# A nanobody against a DUF4926 domain

An aspartate on a β-strand of the target, a DUF4926 domain-containing protein from a Chloroflexia bacterium, offered its carboxylate to a cluster of side chains on the starting nanobody.

Target sequence: MHEYDIVEVTSDHPELAPGLTSGTRGVIVDLPANSSVAAVEFALSGDIDVFLLDVGQLRPVNASNRQGFDISQD

Starting nanobody: EVQLVESGGGLVQPGGSLRLSCAASGFTFGDYWMSWVRQAPGKGLEWVSYIRDDGSKSNYADSVKGRFTISRDNSKNTLYLQMNSLRAEDTASYYCARVPSVSSPEKVWGQGTLVTVSS

Structures and outcomes were computed rather than measured, with each change in binding reflecting how a model judged that variant's interface. Numbering is sequential along each chain, with no antibody scheme applied.

The aspartate, Asp30, met Tyr50, Arg52 and Lys57 from the nanobody's CDR2, along with Trp33 from CDR1. A second part of the site ran from the target's Asp47 to Leu53. There the nanobody's framework residues Leu45 and Trp47 formed backbone hydrogen bonds with the target's Ile48, while Pro100 and Val102 of CDR3 did the same with the target's Leu52. Each mutant was made from the best design so far and compared with it.

## 1. R52N

Arg52 in CDR2 formed a salt bridge with the target's Asp30 and packed against its Pro32. With asparagine in its place, predicted affinity decreased sharply, and the model could no longer place the nanobody with confidence. Asparagine can donate hydrogen bonds, but it is neutral and probably too short to serve both target residues.

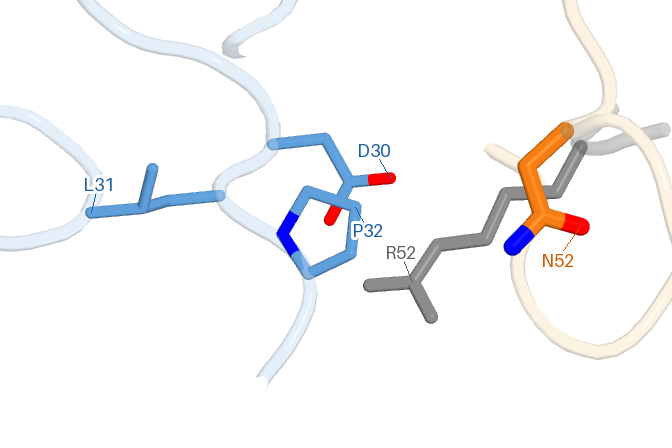
R52N beside the target's Asp30, Leu31 and Pro32, with the old side chain in gray, the new one in orange and target residues in blue. Each close-up shows one of several predicted models, with close polar atoms joined by dashes; the discussion ignores those that don't recur across predictions.

## 2. P105K

Lysine replaced Pro105, a CDR3 residue resting against the target's Glu15. This mutant was predicted to bind worse than the starting design. Despite the nearby negative charge, the lysine found no lasting partner, and the framework's backbone hydrogen bonds to the target's Asp47 and Ile48 disappeared. Proline's rigidity may have helped hold the loop, and with it the whole nanobody, in position.

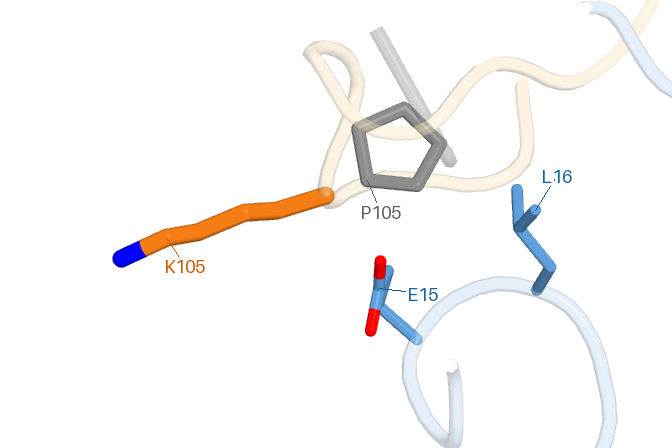
P105K near the target's Glu15 and Leu16.

## 3. S101Y

Ser101 in CDR3, which lay against the target's Leu52, became tyrosine. Predicted affinity was essentially unchanged, and serine was retained. The tyrosine kept the Leu52 contact, reached the target's Val37 and hydrogen-bonded to its Asp54. These additions brought no evident advantage, a reminder that a larger footprint need not make a better interface.

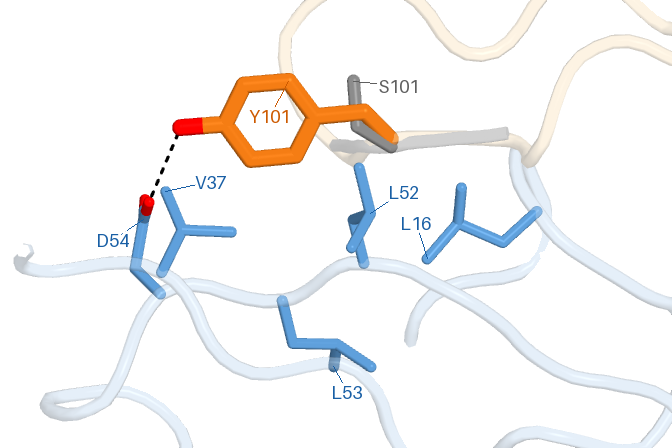
S101Y among the target's Leu16, Val37, Leu52, Leu53 and Asp54.

## 4. S101R

The same serine, with its contact to the target's Leu52, was next exchanged for arginine. The mutant scored below the starting design. Arginine still packed on Leu52 but formed no salt bridge, and the framework lost its backbone hydrogen bonds to the target's Asp47 and Ile48. That distant loss suggested a shift in how the nanobody sat on the strand.

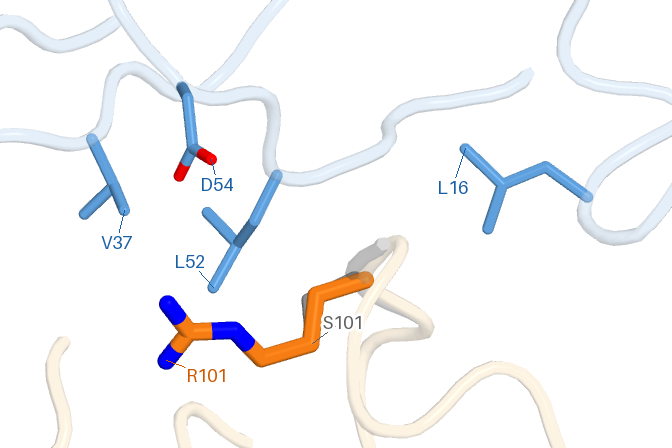
R101 of mutant S101R with the target's Leu16, Val37, Leu52 and Asp54.

## 5. Y50W

Tyr50 in CDR2 packed against the target's Val29 and Asp30, hydrogen-bonding to the backbone of the first and also to the second. The tryptophan mutant was expected to be a much weaker binder. No reliable binding mode emerged. Although aromatic, tryptophan is broader and has no hydroxyl, so it probably could not reproduce tyrosine's fit and polar contacts.

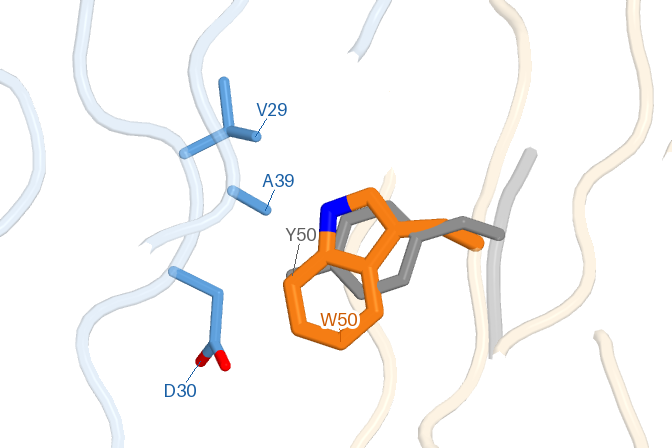
Y50W next to the target's Val29, Asp30 and Ala39.

## 6. R52S

Serine was substituted for Arg52, the CDR2 residue that bridged to the target's Asp30 and lay against Pro32. The mutant scored far below the starting design, and its placement on the target was uncertain. As with asparagine, the likely problem was reach: a hydroxyl so close to the backbone would leave the arginine's space largely empty.

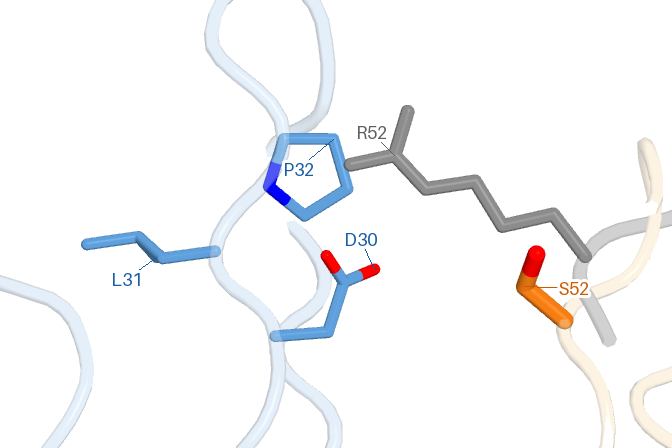
R52S with the target's Asp30, Leu31 and Pro32.

## 7. S101N

Asparagine took the place of Ser101, beside the target's Leu52. Predicted affinity decreased. The new side chain still packed on Leu52, and the nanobody's Pro105 gained a contact with the target's Leu16, so the contacts did not account for the decline.

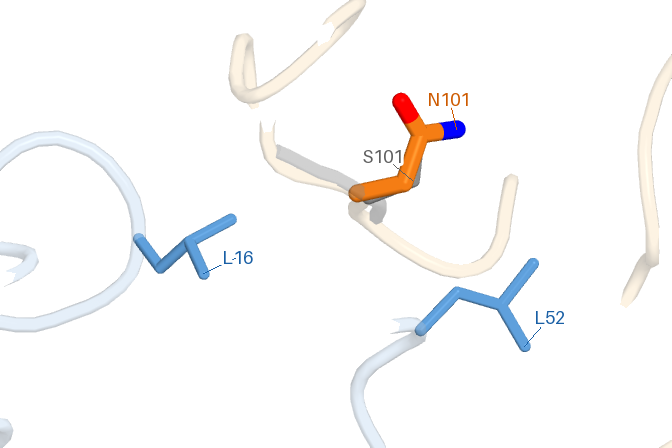
S101N near the target's Leu16 and Leu52.

## 8. S101P

Ser101 touched the target's Leu52 from between the two CDR3 residues that hydrogen-bonded to that leucine's backbone. With proline there, the nanobody was predicted to bind worse. The proline only grazed the target's Leu16 and Leu52. Its ring restricts the backbone and removes an amide hydrogen, which may have suited this stretch of the loop poorly.

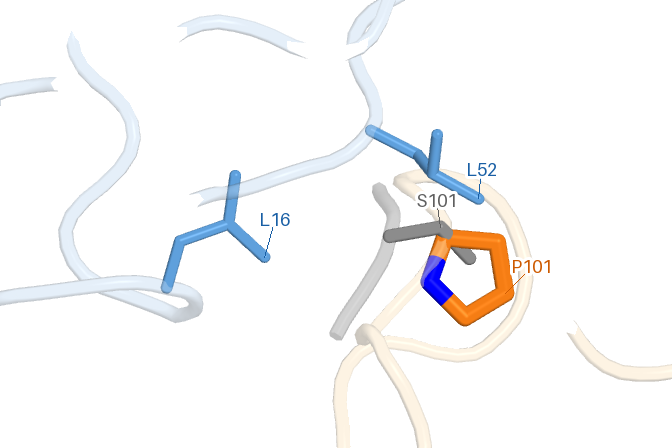
S101P alongside the target's Leu16 and Leu52.

## 9. V99I

Val99 in CDR3 packed against the target's hydrophobic Val50, Phe51 and Leu52. Lengthening it to isoleucine gave a mutant that was expected to be a weaker binder. Isoleucine touched the same residues, leaving no obvious explanation in the contacts. Possibly valine already filled the available space.

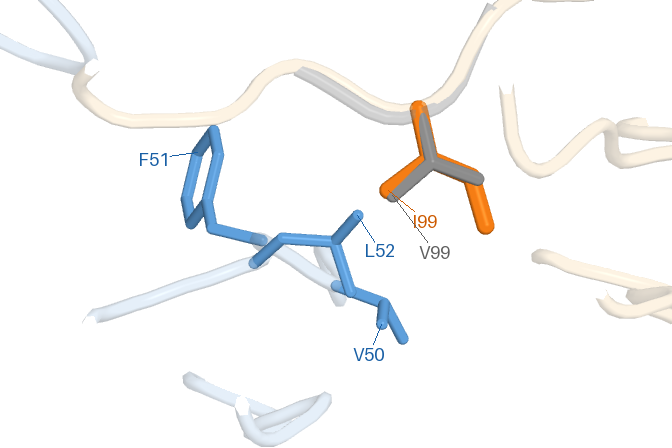
V99I against the target's Val50, Phe51 and Leu52.

## 10. R52M

Methionine replaced Arg52, which had paired with the target's Asp30 and packed on Pro32. Predicted affinity decreased steeply, and the model settled on no convincing complex. Methionine approximates the long nonpolar stem of arginine but cannot donate a hydrogen bond to a carboxylate. Length alone therefore seemed insufficient here.

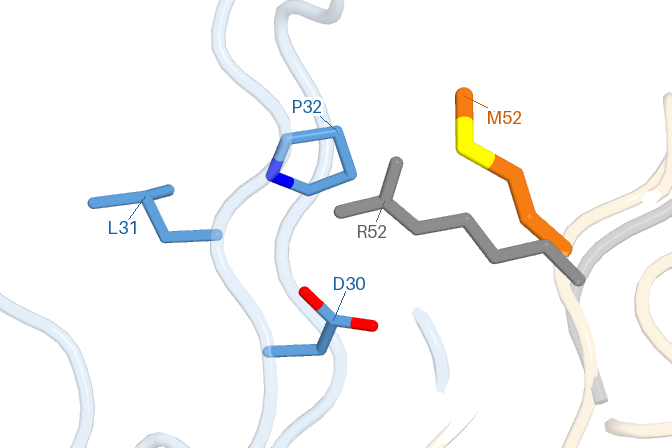
R52M facing the target's Asp30, Leu31 and Pro32.

## 11. R52Y

Arg52, with its salt bridge to the target's Asp30 and its contact with Pro32, was changed to tyrosine. This mutant was predicted to bind better and became the best design so far.

Tyr52 hydrogen-bonded to Asp30 and packed against both Asp30 and Pro32. Its neighbors adjusted: the nanobody's Tyr50 gained a contact with the target's Val50 but lost its hydrogen bond to the Val29 backbone, while Trp33 and Lys57 stopped packing on Asp30. A positive charge at position 52 was evidently dispensable. Arginine and tyrosine both carry a hydrogen-bond donor at the end of a large side chain, a combination that asparagine, serine and methionine lacked. Aromatic rings also pack well against proline, which may have given tyrosine the edge.

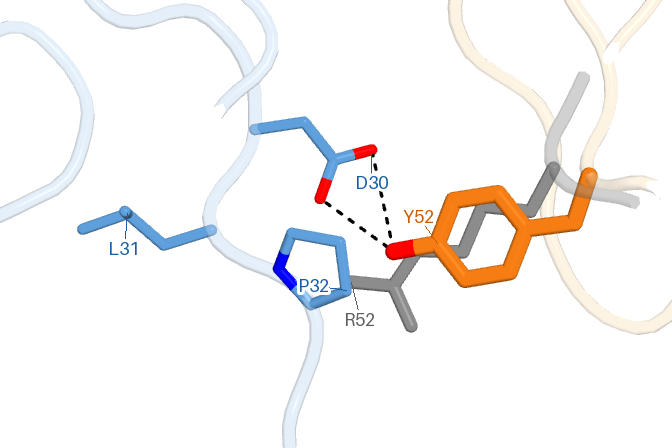
R52Y beside the target's Asp30, Leu31 and Pro32.

## 12. Y50V

In the design carrying R52Y, Tyr50 packed on the target's Val29, Asp30 and Val50 and hydrogen-bonded to Asp30. Shortening it to valine gave a mutant that scored far below the best design so far. No dependable pose was found. Valine kept hydrophobic character but presumably could neither span those residues nor satisfy the carboxylate.

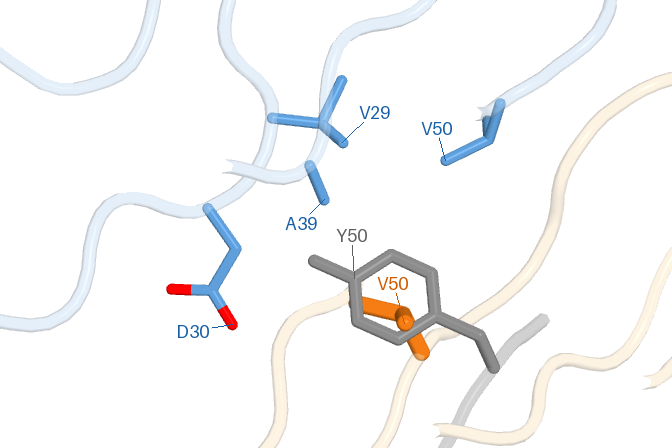
Y50V with the target's Val29, Asp30, Ala39 and Val50.

## 13. N59F

Asn59 in CDR2, which hydrogen-bonded to the backbone of the target's Val29, was mutated to phenylalanine. The nanobody was now predicted to bind much worse, and the model was unsure where it would sit. Phenylalanine cannot make that bond, and its ring may have crowded the strand while leaving a backbone polar group without a partner.

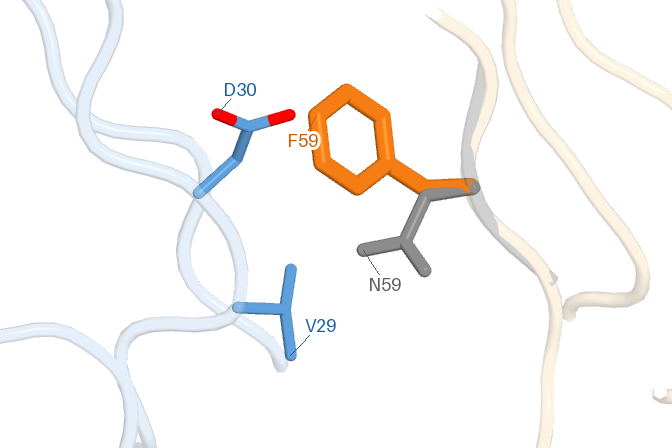
N59F, laid onto the earlier design's pose, near the target's Val29 and Asp30.

## 14. P100Q

Pro100 in CDR3 packed on the target's Phe51 and shared a backbone hydrogen bond with its Leu52. When glutamine replaced it, predicted affinity increased, and the mutation was carried forward together with R52Y.

Gln100 preserved both interactions and added a hydrogen bond to the backbone of the target's Leu16, although the nanobody's Trp47 no longer packed on the target's Glu41. Glutamine's long, amide-tipped side chain probably helped by tying CDR3 to a neighboring target loop without disturbing the strand pairing.

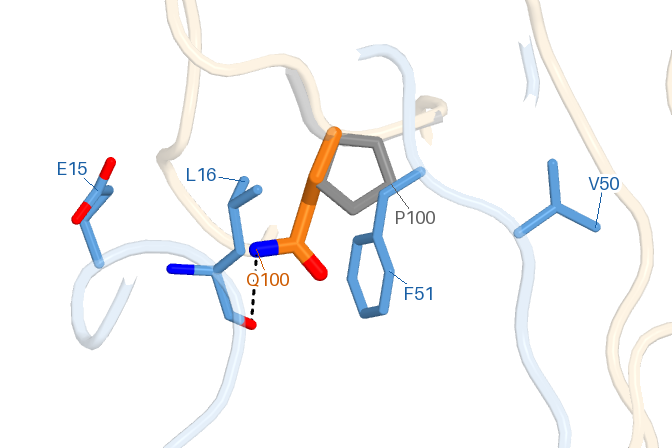
P100Q among the target's Glu15, Leu16, Val50 and Phe51.

## 15. S101I

Ser101, now following Gln100 and still touching the target's Leu52, was changed to isoleucine. The mutant was expected to be a far weaker binder than the best design so far. The model offered no trustworthy arrangement of the two proteins. A hydrophobic neighbor might seem ideal for leucine, but isoleucine branches close to the backbone and may have strained the loop.

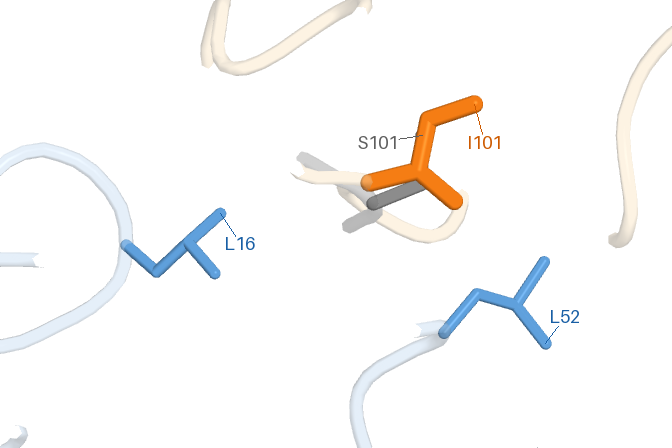
S101I close to the target's Leu16 and Leu52.

## 16. Y50T

Threonine replaced Tyr50, which spanned the target's Val29, Asp30 and Val50 and hydrogen-bonded to Asp30. A large decrease in predicted affinity followed.

Thr50 merely brushed the target's Val50. The nanobody's Trp33 and Lys57 now packed on Asp30, and its Trp47 on Val29. However, Trp47 lost its hydrogen bond to the target's Glu41 and its packing on Ile48, and Val102 lost touch with the target's Leu53. Taken with the tryptophan and valine mutants, this suggested that position 50 needed both tyrosine's shape and a hydroxyl held at the right distance.

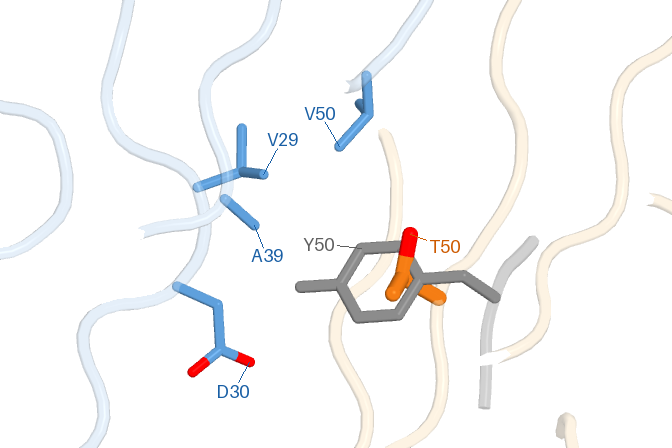
Y50T near the target's Val29, Asp30, Ala39 and Val50.

## 17. S101F

Phenylalanine was introduced in place of Ser101, next to the target's Leu52. The mutant scored far below the best design so far and could not be confidently positioned. Bulk alone was an unlikely cause, since tyrosine had been tolerated, and phenylalanine lacks the hydroxyl that had reached the target's Asp54. However, tyrosine was tested before R52Y and P100Q were adopted, so the changed background could also have mattered.

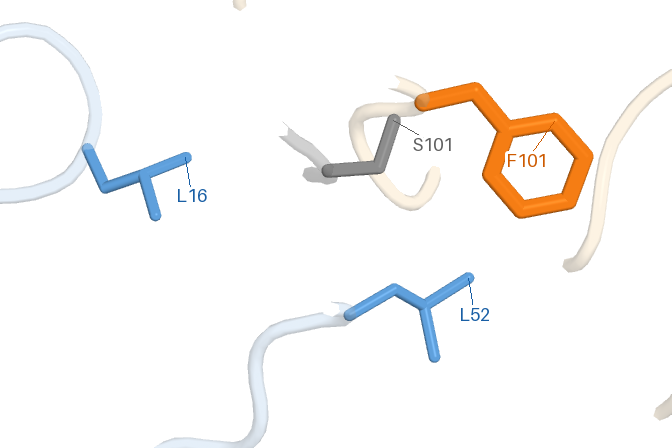
S101F, laid onto the earlier design's pose, with the target's Leu16 and Leu52.

## 18. K57H

Lys57 in CDR2 formed salt bridges with the target's Glu3 and Asp30. With histidine there, the nanobody was predicted to bind about as well as before, and lysine was kept. His57 hydrogen-bonded to Asp30 without engaging Glu3, and the nanobody's Trp47 regained its packing on the target's Glu41. As at position 52, a hydrogen bond appeared able to stand in for a charge pair.

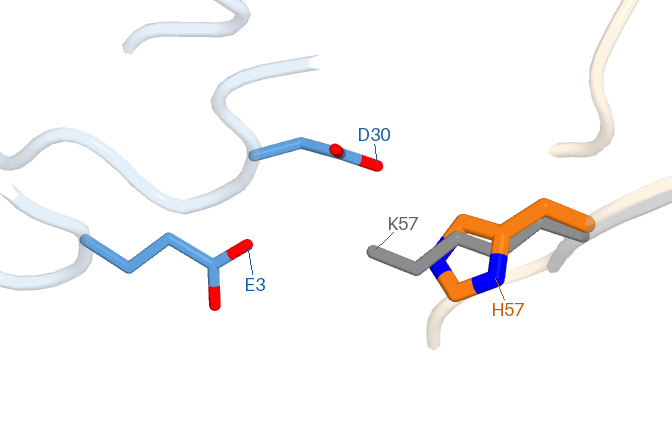
K57H beside the target's Glu3 and Asp30.

## What the target asks of a binder

The best design overall carried R52Y and P100Q. It was predicted to bind far better than the starting nanobody, and its interface was modelled with confidence.

Final nanobody: EVQLVESGGGLVQPGGSLRLSCAASGFTFGDYWMSWVRQAPGKGLEWVSYIYDDGSKSNYADSVKGRFTISRDNSKNTLYLQMNSLRAEDTASYYCARVQSVSSPEKVWGQGTLVTVSS

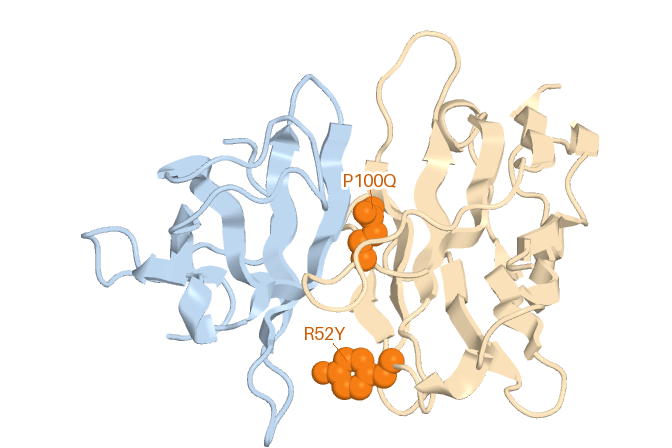
The final complex, with the target in pale blue, the nanobody in pale orange and the side chains that differ from the start as orange spheres.

Around the target's Asp30, the predictions favored well-placed hydrogen-bond donors, which did not have to be charged. Tyrosine was best at nanobody positions 50 and 52, where it could both bond to the carboxylate and pack against nearby nonpolar residues. Position 57 accepted lysine or histidine, and position 59 favored asparagine, with its bond to the target's backbone, over phenylalanine.

Along the target's strand from Asp47 to Leu53, the favored designs kept the backbone pairing made by the nanobody's Leu45, Trp47, Gln100 and Val102. In CDR3, the predictions preferred valine at 99, a glutamine able to reach the target's Leu16 at 100, and proline at 105. At 101 nothing tried surpassed serine, and only tyrosine matched it.

The predictions argued against short or nonpolar side chains at 50 and 52, tryptophan at 50, extra bulk at 59 and 99, and purely hydrophobic residues at 101. They also disfavored the positive charges tried at 101 and 105, which formed no salt bridges despite acidic target residues nearby and came with the loss of framework backbone bonds.